# Side-chain recognition between a nanobody and glucose-6-phosphate 1-epimerase

The target was glucose-6-phosphate 1-epimerase from Corynebacterium.

Target sequence: MLKNRNLTIHANGAHVTSAETPLGDLFYVSSTSDFGEGAAIRGGVPIIAPWFAQFLGDQQHGWARRRRWEVAKTDVGFSGEYAEDGISLRLDVGELGNSLRFRLSATNTTDESRRVQLAYHPYFAVSDVEDVHLEGLGALRGVDRDSGAEITLPEEVTFDGLVDQIVSGAPEVRIVDEKRVITVSSRGADSTVIWNPGERKADGMPDIGPREWNTFVCVEPALLGSDQKGTLLTPGEVNTLEMIVRVEAR

Starting nanobody, numbered sequentially along the chain: DVQLVESGGGLVQPGGSLRLSCAASGFIVSDYTLGWFRQAPGKEREFIGAINWFFGIEYYAISERGRFTISRDNSKNTLYLQMNSLRPEDTAVYYCAAVKWLHGGRIKLEEVDYWGQGTLVTVSS

This is the structural model for those sequences.
Amino acid sequence: MLKNRNLTIHANGAHVTSAETPLGDLFYVSSTSDFGEGAAIRGGVPIIAPWFAQFLGDQQHGWARRRRWEVAKTDVGFSGEYAEDGISLRLDVGELGNSLRFRLSATNTTDESRRVQLAYHPYFAVSDVEDVHLEGLGALRGVDRDSGAEITLPEEVTFDGLVDQIVSGAPEVRIVDEKRVITVSSRGADSTVIWNPGERKADGMPDIGPREWNTFVCVEPALLGSDQKGTLLTPGEVNTLEMIVRVEAR
Amino acid sequence: DVQLVESGGGLVQPGGSLRLSCAASGFIVSDYTLGWFRQAPGKEREFIGAINWFFGIEYYAISERGRFTISRDNSKNTLYLQMNSLRPEDTAVYYCAAVKWLHGGRIKLEEVDYWGQGTLVTVSS
């Protein structure tokens, strides 16, 4: 675990677990999370590569979050590198003013074309997820992953029970909380994933601490490719996914 | 108004050195990757190298990495190109370029959002 500026990163998964601000930490981390080698840390900002969910492989959310990366301090925060199966990953995380910026790149280092997906899975800390709403996704189309149904997003997205939706588009999203607004922007994303397990599903998830299910919401910039089949990378080609997070008082 | 203003070009003898500058204004530079291209007479614009402004990540075309160095001064929003051991074939107009969305290691011409006016470098005895 390394600290630099207001940031904390874990070498497992190049996983940012804390970003302290005058308005509180940006991220939730579960009190019952496993931090051991090979574990998926519950909270912070998991790095999802080279596929999302099980769309292109058998392991949930690919392998990147379950590997020990080489992580170093930089002038603005951290850098991390890891390579496996002909995919070379680089993460850069930094602070400038009131913004926190992530840059994730994936390079195809083989002589064959590959399909990849990239995503961030940030767990934004909120006072009570049932009392927050999201702005910015209105009129976009999406898919409810629990039912499989096609949906159209309302102007204000609210949370009551399980929400697990893939939205087609990645506009700026505002997470409107009691005392603060978190703004999530991205470049290179084609999708936004929205998730909170709700109380019932969280009861079956031992890596989410007791009574913690409502203290976070995930708003996840993702590059999933057309029909969620991944983006084609030719030999030597690079995909880049950026996420920019700001927070301001309400 | 977005502006990229190159300076520092001129006549130099083979084996000499020059340092080019590109002063950026009218946009939030930290949202961009800034870089250098050159265009020799009768040839297409050629990528030299770039720097992601916020993270300081440098990219270079393979052929010129040893003689050319890109750097920046955050306080002046200025990009530099240090050129050493210059040769007659380095004679070209050198352009500053800015790209808002970073796709990876090399900037393609069609991705450039803003161009400077260029500065002429002539390497001749």
């Amino acid at each position: 675990m390394l600290k630099n500026r207001n940031l904390t990163i874990h070498a497992n998964g190049a996983h940012v677990t804390s970003a302290e601000t005058p308005l509180g930490d940006l991220f939730y981390v579960s009190s019952t999370s496993d931090f051991g080698e090979g574990a998926a840390i519950r909270g912070g900002v998991p790095i999802i590569a080279p596929w999302f969910a099980q769309f292109l492989g058998d392991q949930q959310h690919g392998w990147a979050r379950r590997r020990r990366w080489e992580v170093a301090k930089t002038d603005v925060g951290f850098s991390g590198e890891y390579a496996e199966d002909g995919i070379s990953l680089r993460l850069d995380v930094g602070e400038l003013g009131n913004s926190l910026r992530f840059r994730l790149s994936a390079t195809n280092t083989t002589d064959e074309s590959r399909r990849v997906q990239l995503a961030y899975h940030p767990y934004f800390a909120v006072s009570d997820v049932e009392d927050v709403h999201l702005e910015g996704l209105g009129a976009l189309r999406g898919v409810d992953r629990d039912s499989g149904a096609e949906i159209t997003l309302p102007e204000e997205v609210t949370f009551d029970g399980l929400v697990d939706q893939i939205v087609s588009g990645a506009p700026e999203v505002r997470i409107v909380d009691e005392k603060r607004v978190i703004t999530v922007s991205s470049r290179g994303a084609d999708s936004t994933v929205i998730w909170n397990p709700g109380e019932r599903k969280a009861d079956g998830m031992p890596d989410i601490g007791p009574r913690e299910w409502n203290t976070f919401v995930c708003v996840e910039p993702a590059l999933l490719g057309s029909d969620q089949k991944g983006t084609l990378l030719t030999p030597g080609e690079v995909n880049t996914l950026e996420m920019i997070v700001r927070v301001e008082a309400r | 108004d977005v502006q990229l203003v190159e300076s520092g070009g001129g006549l130099v003898q083979p084996g000499g050195s020059l340092r080019l500058s590109c002063a950026a204004s009218g946009f939030i530079v930290s949202d961009y990757t800034l870089g250098w291209f050159r265009q020799a007479p009768g040839k297409e614009r050629e990528f030299i190298g770039a720097i992601n402004w916020f993270f300081g990540i440098e990219y270079y075309a393979i052929s010129e990495r040893g003689r050319f160095t890109i750097s920046r001064d955050n306080s002046k929003n200025t990009l530099y190109l240090q050129m050493n051991s210059l040769r007659p074939e380095d004679t070209a107009v050198y352009y500053c370029a800015a790209v808002k969305w970073l796709h990876g290691g090399r900037i393609k011409l069609e991705e450039v959002d803003y161009w400077g006016q260029g500065t002429l470098v002539t390497v001749s005895s």

All structures and binding effects described here were computed rather than measured.

## 1. Phe55Lys

The edit Phe55Lys, in the binder's CDR2, gave a far poorer predicted binder than the starting design, which remained the incumbent. Phe55 had rested against target residues Val76, Asp92, Val93, Arg101 and Arg103, most of them in strands. The lysine candidate could not be placed with confidence, so its contacts were unknown. Replacing a flat ring with a flexible cation plausibly cost packing while bringing positive charge close to two arginines.

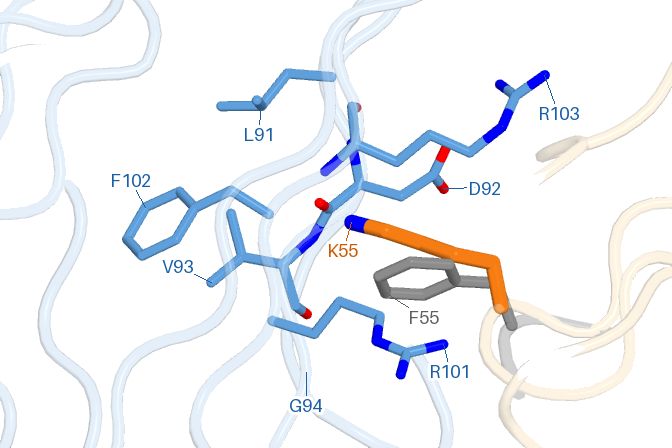
Phe55Lys laid onto the incumbent's pose, with the old side chain in gray, the new one in orange and target residues, including Asp92, Arg101 and Arg103, in blue. Here and below, any dashes link polar atoms that lie close in one sampled model; the description keeps to bonds found in a majority of the models.

## 2. Phe55Ala

With Phe55Ala, predicted binding was again sharply reduced, and the edit was dropped. No reliable binding geometry emerged. Alanine adds no charge, so repulsion could not account for this loss. More probably, a methyl group left bare the target surface that the ring had covered between Val76 and the arginines.

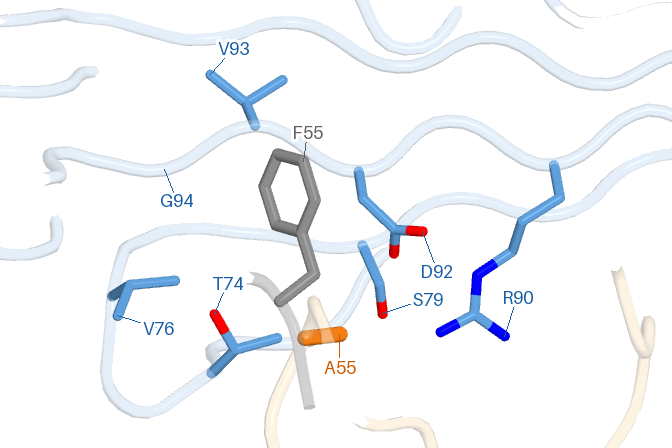
Phe55Ala, shown with target residues including Val76, Arg90, Asp92 and Val93.

## 3. Phe54Tyr/His103Tyr

A candidate carrying Phe54Tyr/His103Tyr, in CDR2 and CDR3 respectively, ranked far lower than the incumbent, and neither edit was kept. Phe54 had lain against the target's Gly94, Glu95, Leu96 and Arg101, while His103 had a backbone hydrogen bond with target Thr240. The position of the edited nanobody was uncertain. Both side chains had grown, and this comparison alone could not assign the loss to either.

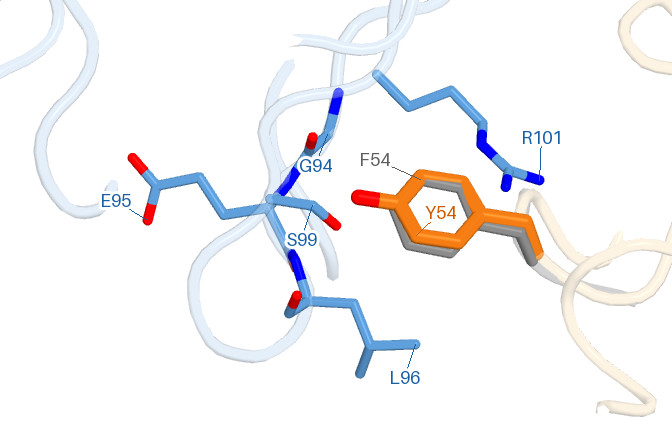
Phe54Tyr superimposed on the incumbent's pose, near target Gly94, Glu95, Leu96 and Arg101.

## 4. Phe54Thr

Phe54Thr made the modelled interaction much weaker, leaving the incumbent in place. There was no trustworthy pose from which to read new contacts. Threonine is short, branched and polar, and it probably could not reproduce the broad contact that phenylalanine had made along the target strand from Gly94 to Leu96.

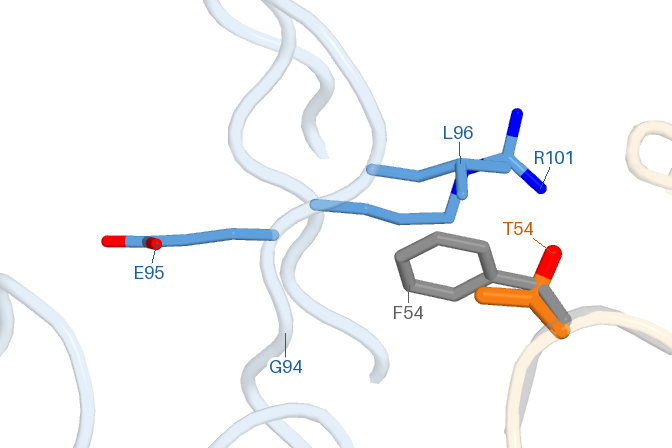
Phe54Thr overlaid on the incumbent's pose, with target Gly94, Glu95, Leu96 and Arg101.

## 5. Leu102Gly/Gly105Thr

The CDR3 pair Leu102Gly/Gly105Thr left predicted binding essentially unchanged and was not carried forward. Leu102 had only grazed target Arg103, Thr240 and Glu242, and the glycine that replaced it formed a backbone hydrogen bond to Glu242. Thr105 packed against target Val238, which Gly105 had scarcely reached. These additions may have been worth little, or may have been offset by greater flexibility at position 102.

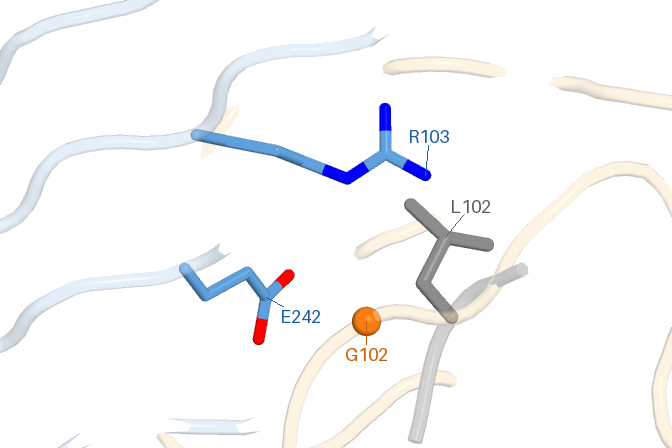
Leu102Gly beside target Arg103 and Glu242.

## 6. Phe55His

Phe55His brought a large predicted loss, and the incumbent stood. The candidate had no well-defined placement on the target. Histidine preserves a flat aromatic ring, but a smaller and more polar one. The result suggested that the target patch around Val76 and Val93 called for phenylalanine's size or hydrophobicity as well as its flatness.

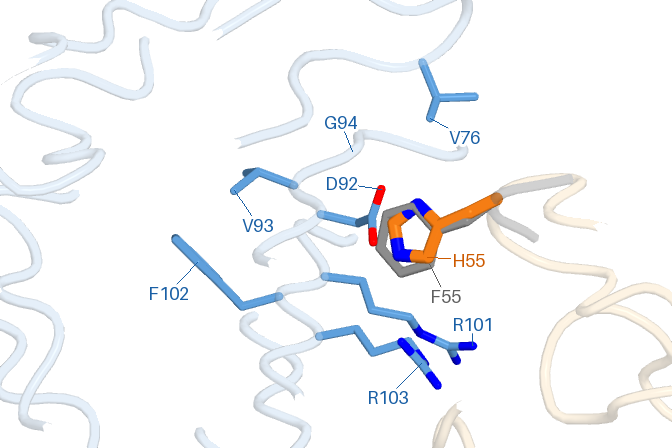
Phe55His laid onto the incumbent's pose, among target residues including Val76, Val93, Arg101 and Arg103.

## 7. Ser30Asn

Ser30Asn, in CDR1, produced a better predicted binder, which became the incumbent. Ser30 had made a backbone hydrogen bond with target Arg101. Asn30 retained that bond and also packed against target Leu96. The longer side chain thus appeared to extend the interface, adding contact with a leucine that the binder's Phe54 already touched.

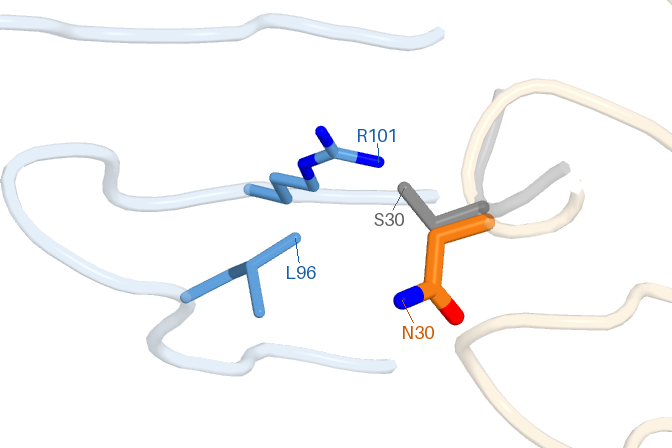
Ser30Asn with target Leu96 and Arg101.

## 8. Phe55Asn

Introduced into the Asn30 incumbent, Phe55Asn ranked far lower and was discarded. Modelling gave no dependable arrangement for the complex. An amide could in principle hydrogen-bond to target Asp92 or Arg103, but that possibility apparently did not make up for the packing of a full phenyl ring.

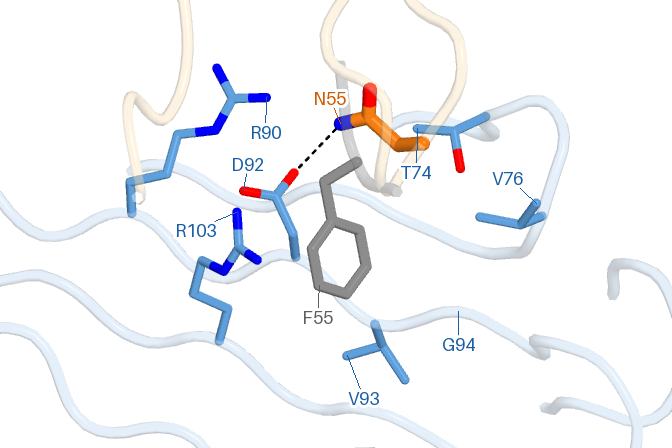
Phe55Asn and nearby target residues, including Val76, Asp92, Val93 and Arg103.

## 9. Phe54Tyr

Phe54Tyr, this time alone, greatly reduced predicted binding and was not retained. In the incumbent, Phe54 touched target Val76 as well as Gly94, Glu95, Leu96 and Arg101, whereas the tyrosine candidate could not be positioned reliably. The only chemical difference was a hydroxyl, which may have lacked room or been buried without a hydrogen-bonding partner. This edit could have sufficed to explain candidate 3, although the effect of His103Tyr remained unknown.

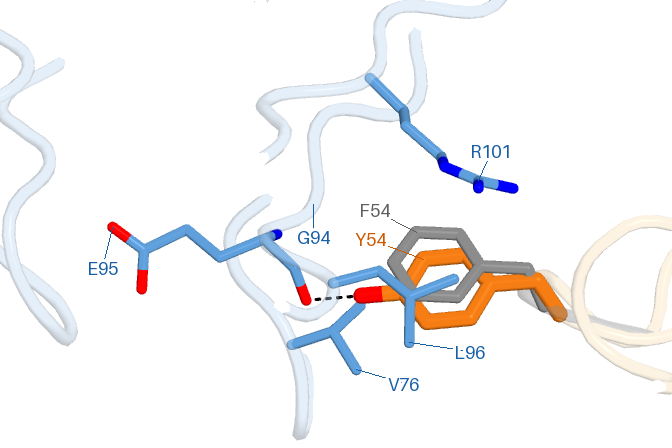
Phe54Tyr with target Val76, Gly94, Glu95, Leu96 and Arg101.

## 10. Phe55Ser

The modelled interaction became much weaker with Phe55Ser, so phenylalanine stayed. How this candidate would sit on the target was unresolved. Serine offers little more surface than alanine, and its hydroxyl seemed no substitute for the ring's contact with the target's valines and arginines.

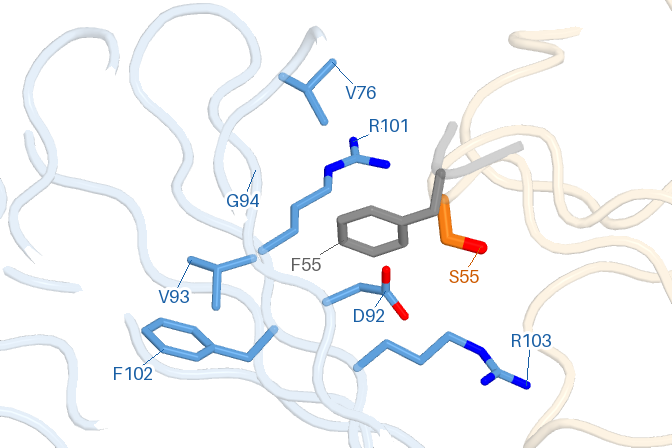
Phe55Ser superimposed on the incumbent's pose, with target residues including Val76, Asp92, Arg101 and Arg103.

## 11. Asn52Phe

Asn52Phe, in CDR2, gave a poorer predicted binder and was set aside. Asn52 had made only marginal contact with target Arg103 and Glu242. Phe52 packed against Arg103, and a close approach of like charges between binder Lys100 and target Arg187 disappeared. Both changes looked favorable, so the contacts did not explain the loss. A bulky ring may simply have suited this charged spot less well than a small neutral amide.

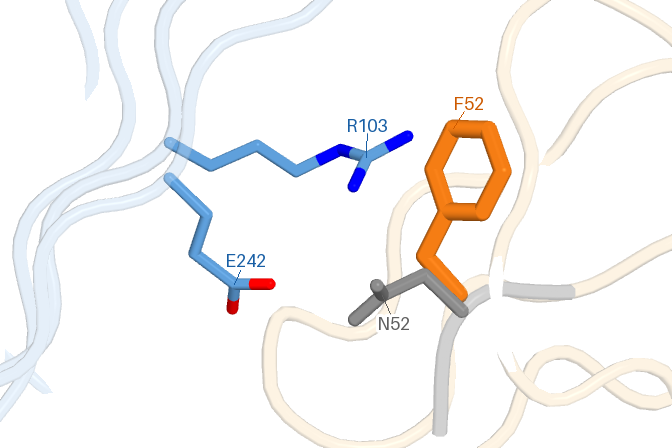
Asn52Phe next to target Arg103 and Glu242.

## 12. Trp101Phe

Predicted binding improved with the CDR3 edit Trp101Phe, which joined Ser30Asn in the incumbent. Tryptophan had rested on target Arg187, Gly188 and Glu242. Phenylalanine kept those partners and added Thr240, while the binder's neighboring Lys100 gained packing against Arg187. The smaller ring probably allowed this stretch of the loop to settle more closely onto the target.

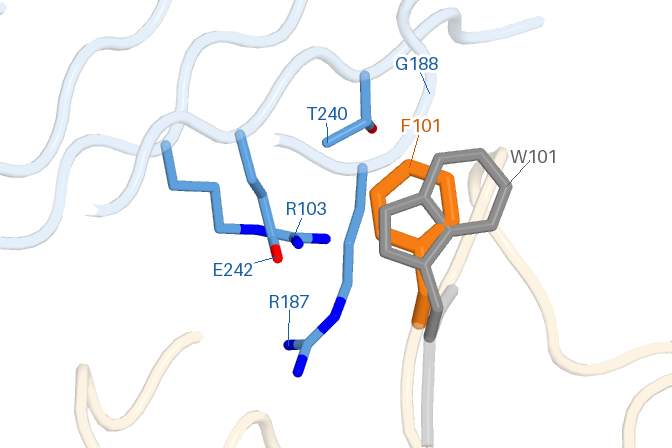
Trp101Phe among target Arg103, Arg187, Gly188, Thr240 and Glu242.

## 13. Asn52Asp

The Asn52Asp candidate ranked lower and did not replace the incumbent. Where asparagine had hardly engaged the target, aspartate formed a salt bridge with Arg103 but also lay close to the negative charge of Glu242. Elsewhere, binder Asp31 and Lys100 gained backbone hydrogen bonds with target Arg187. Repulsion from Glu242, together with the cost of stripping water from a carboxylate, may have outweighed all the new bonds.

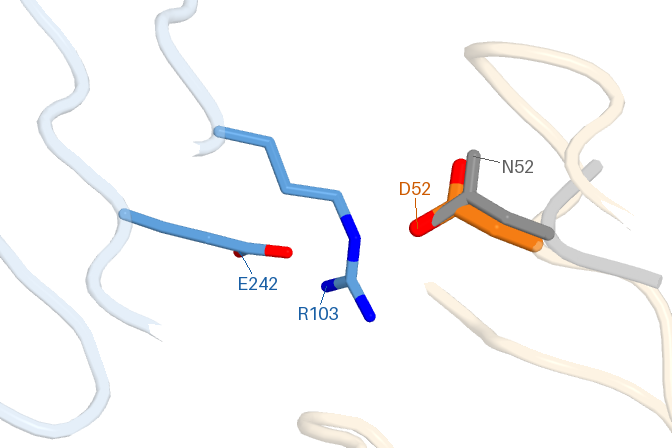
Asn52Asp with target Arg103 and Glu242.

## 14. His103Pro/Gly105Asp

His103Pro/Gly105Asp, both in CDR3, yielded a predicted gain, and the pair entered the incumbent. Pro103 preserved the hydrogen bonding that histidine had made with target Thr240, including a bond between the two backbones. Asp105 packed against target Val238, which glycine had only brushed, and binder Lys100 gained a backbone hydrogen bond with target Arg187. Proline may have stiffened the loop in a suitable shape, and aspartate may have supplied useful surface, but neither edit was tested alone. Contact with Val238 had also appeared in candidate 5 without a net benefit.

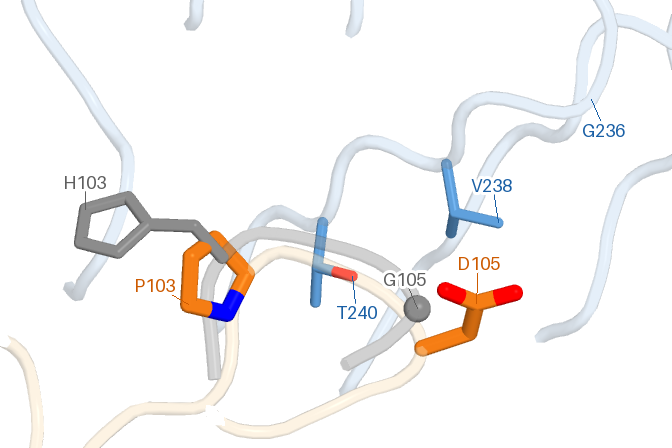
His103Pro/Gly105Asp with target Gly236, Val238 and Thr240.

## 15. Phe55Glu

Phe55Glu resulted in a far poorer predicted binder, and the incumbent was retained. Although glutamate might have paired with target Arg101 or Arg103, no convincing bound arrangement was found. The edit removed the ring and would have put negative charge near target Asp92. Since positive, negative and neutral replacements had all fared badly, lost phenyl packing was the simplest shared explanation.

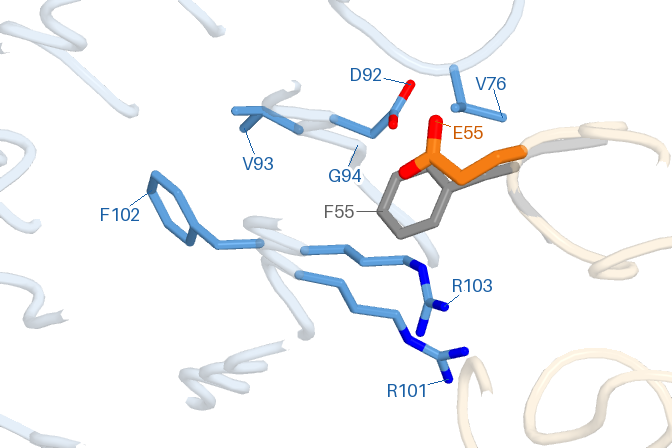
Phe55Glu overlaid on the incumbent's pose, with target residues including Val76, Asp92, Arg101 and Arg103.

## The resulting design

Candidate 14 ranked highest overall. It carried Ser30Asn/Trp101Phe/His103Pro/Gly105Asp, was a far better predicted binder than the starting nanobody, and had a confidently modelled interface.

Its sequence: DVQLVESGGGLVQPGGSLRLSCAASGFIVNDYTLGWFRQAPGKEREFIGAINWFFGIEYYAISERGRFTISRDNSKNTLYLQMNSLRPEDTAVYYCAAVKFLPGDRIKLEEVDYWGQGTLVTVSS

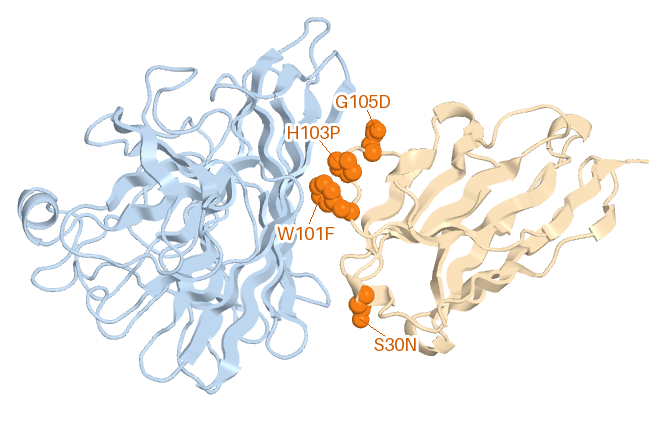
The whole final complex, with the target in pale blue, the binder in pale orange and the side chains that differ from the start as orange spheres.

## What the predictions favored

Above all, the predictions favored phenylalanine at binder positions 54 and 55, covering the target strand from Asp92 to Leu96 along with Val76, Arg101 and Arg103. Despite the many charges there, the surface seemed to reward nonpolar rings. Small, polar or charged replacements brought large predicted losses, as did the seemingly conservative Tyr54 and His55.

In CDR3, phenylalanine was preferred to tryptophan at 101, against target Arg187, Gly188, Thr240 and Glu242. Pro103 and Asp105 were favored as a pair, maintaining the backbone link to target Thr240 and reaching Val238. In CDR1, asparagine was preferred to serine at 30, where it reached target Leu96.

Binder position 52 fared best as a small neutral amide, with both a bulky ring and a negative charge ranking lower despite added contacts. Binder Asp31, Ile57 and Tyr59 supplied, respectively, a salt bridge to target Arg101, packing against Asp92 and a hydrogen bond to Arg103. Like Lys100, they were never edited, so their contribution to predicted binding remained untested.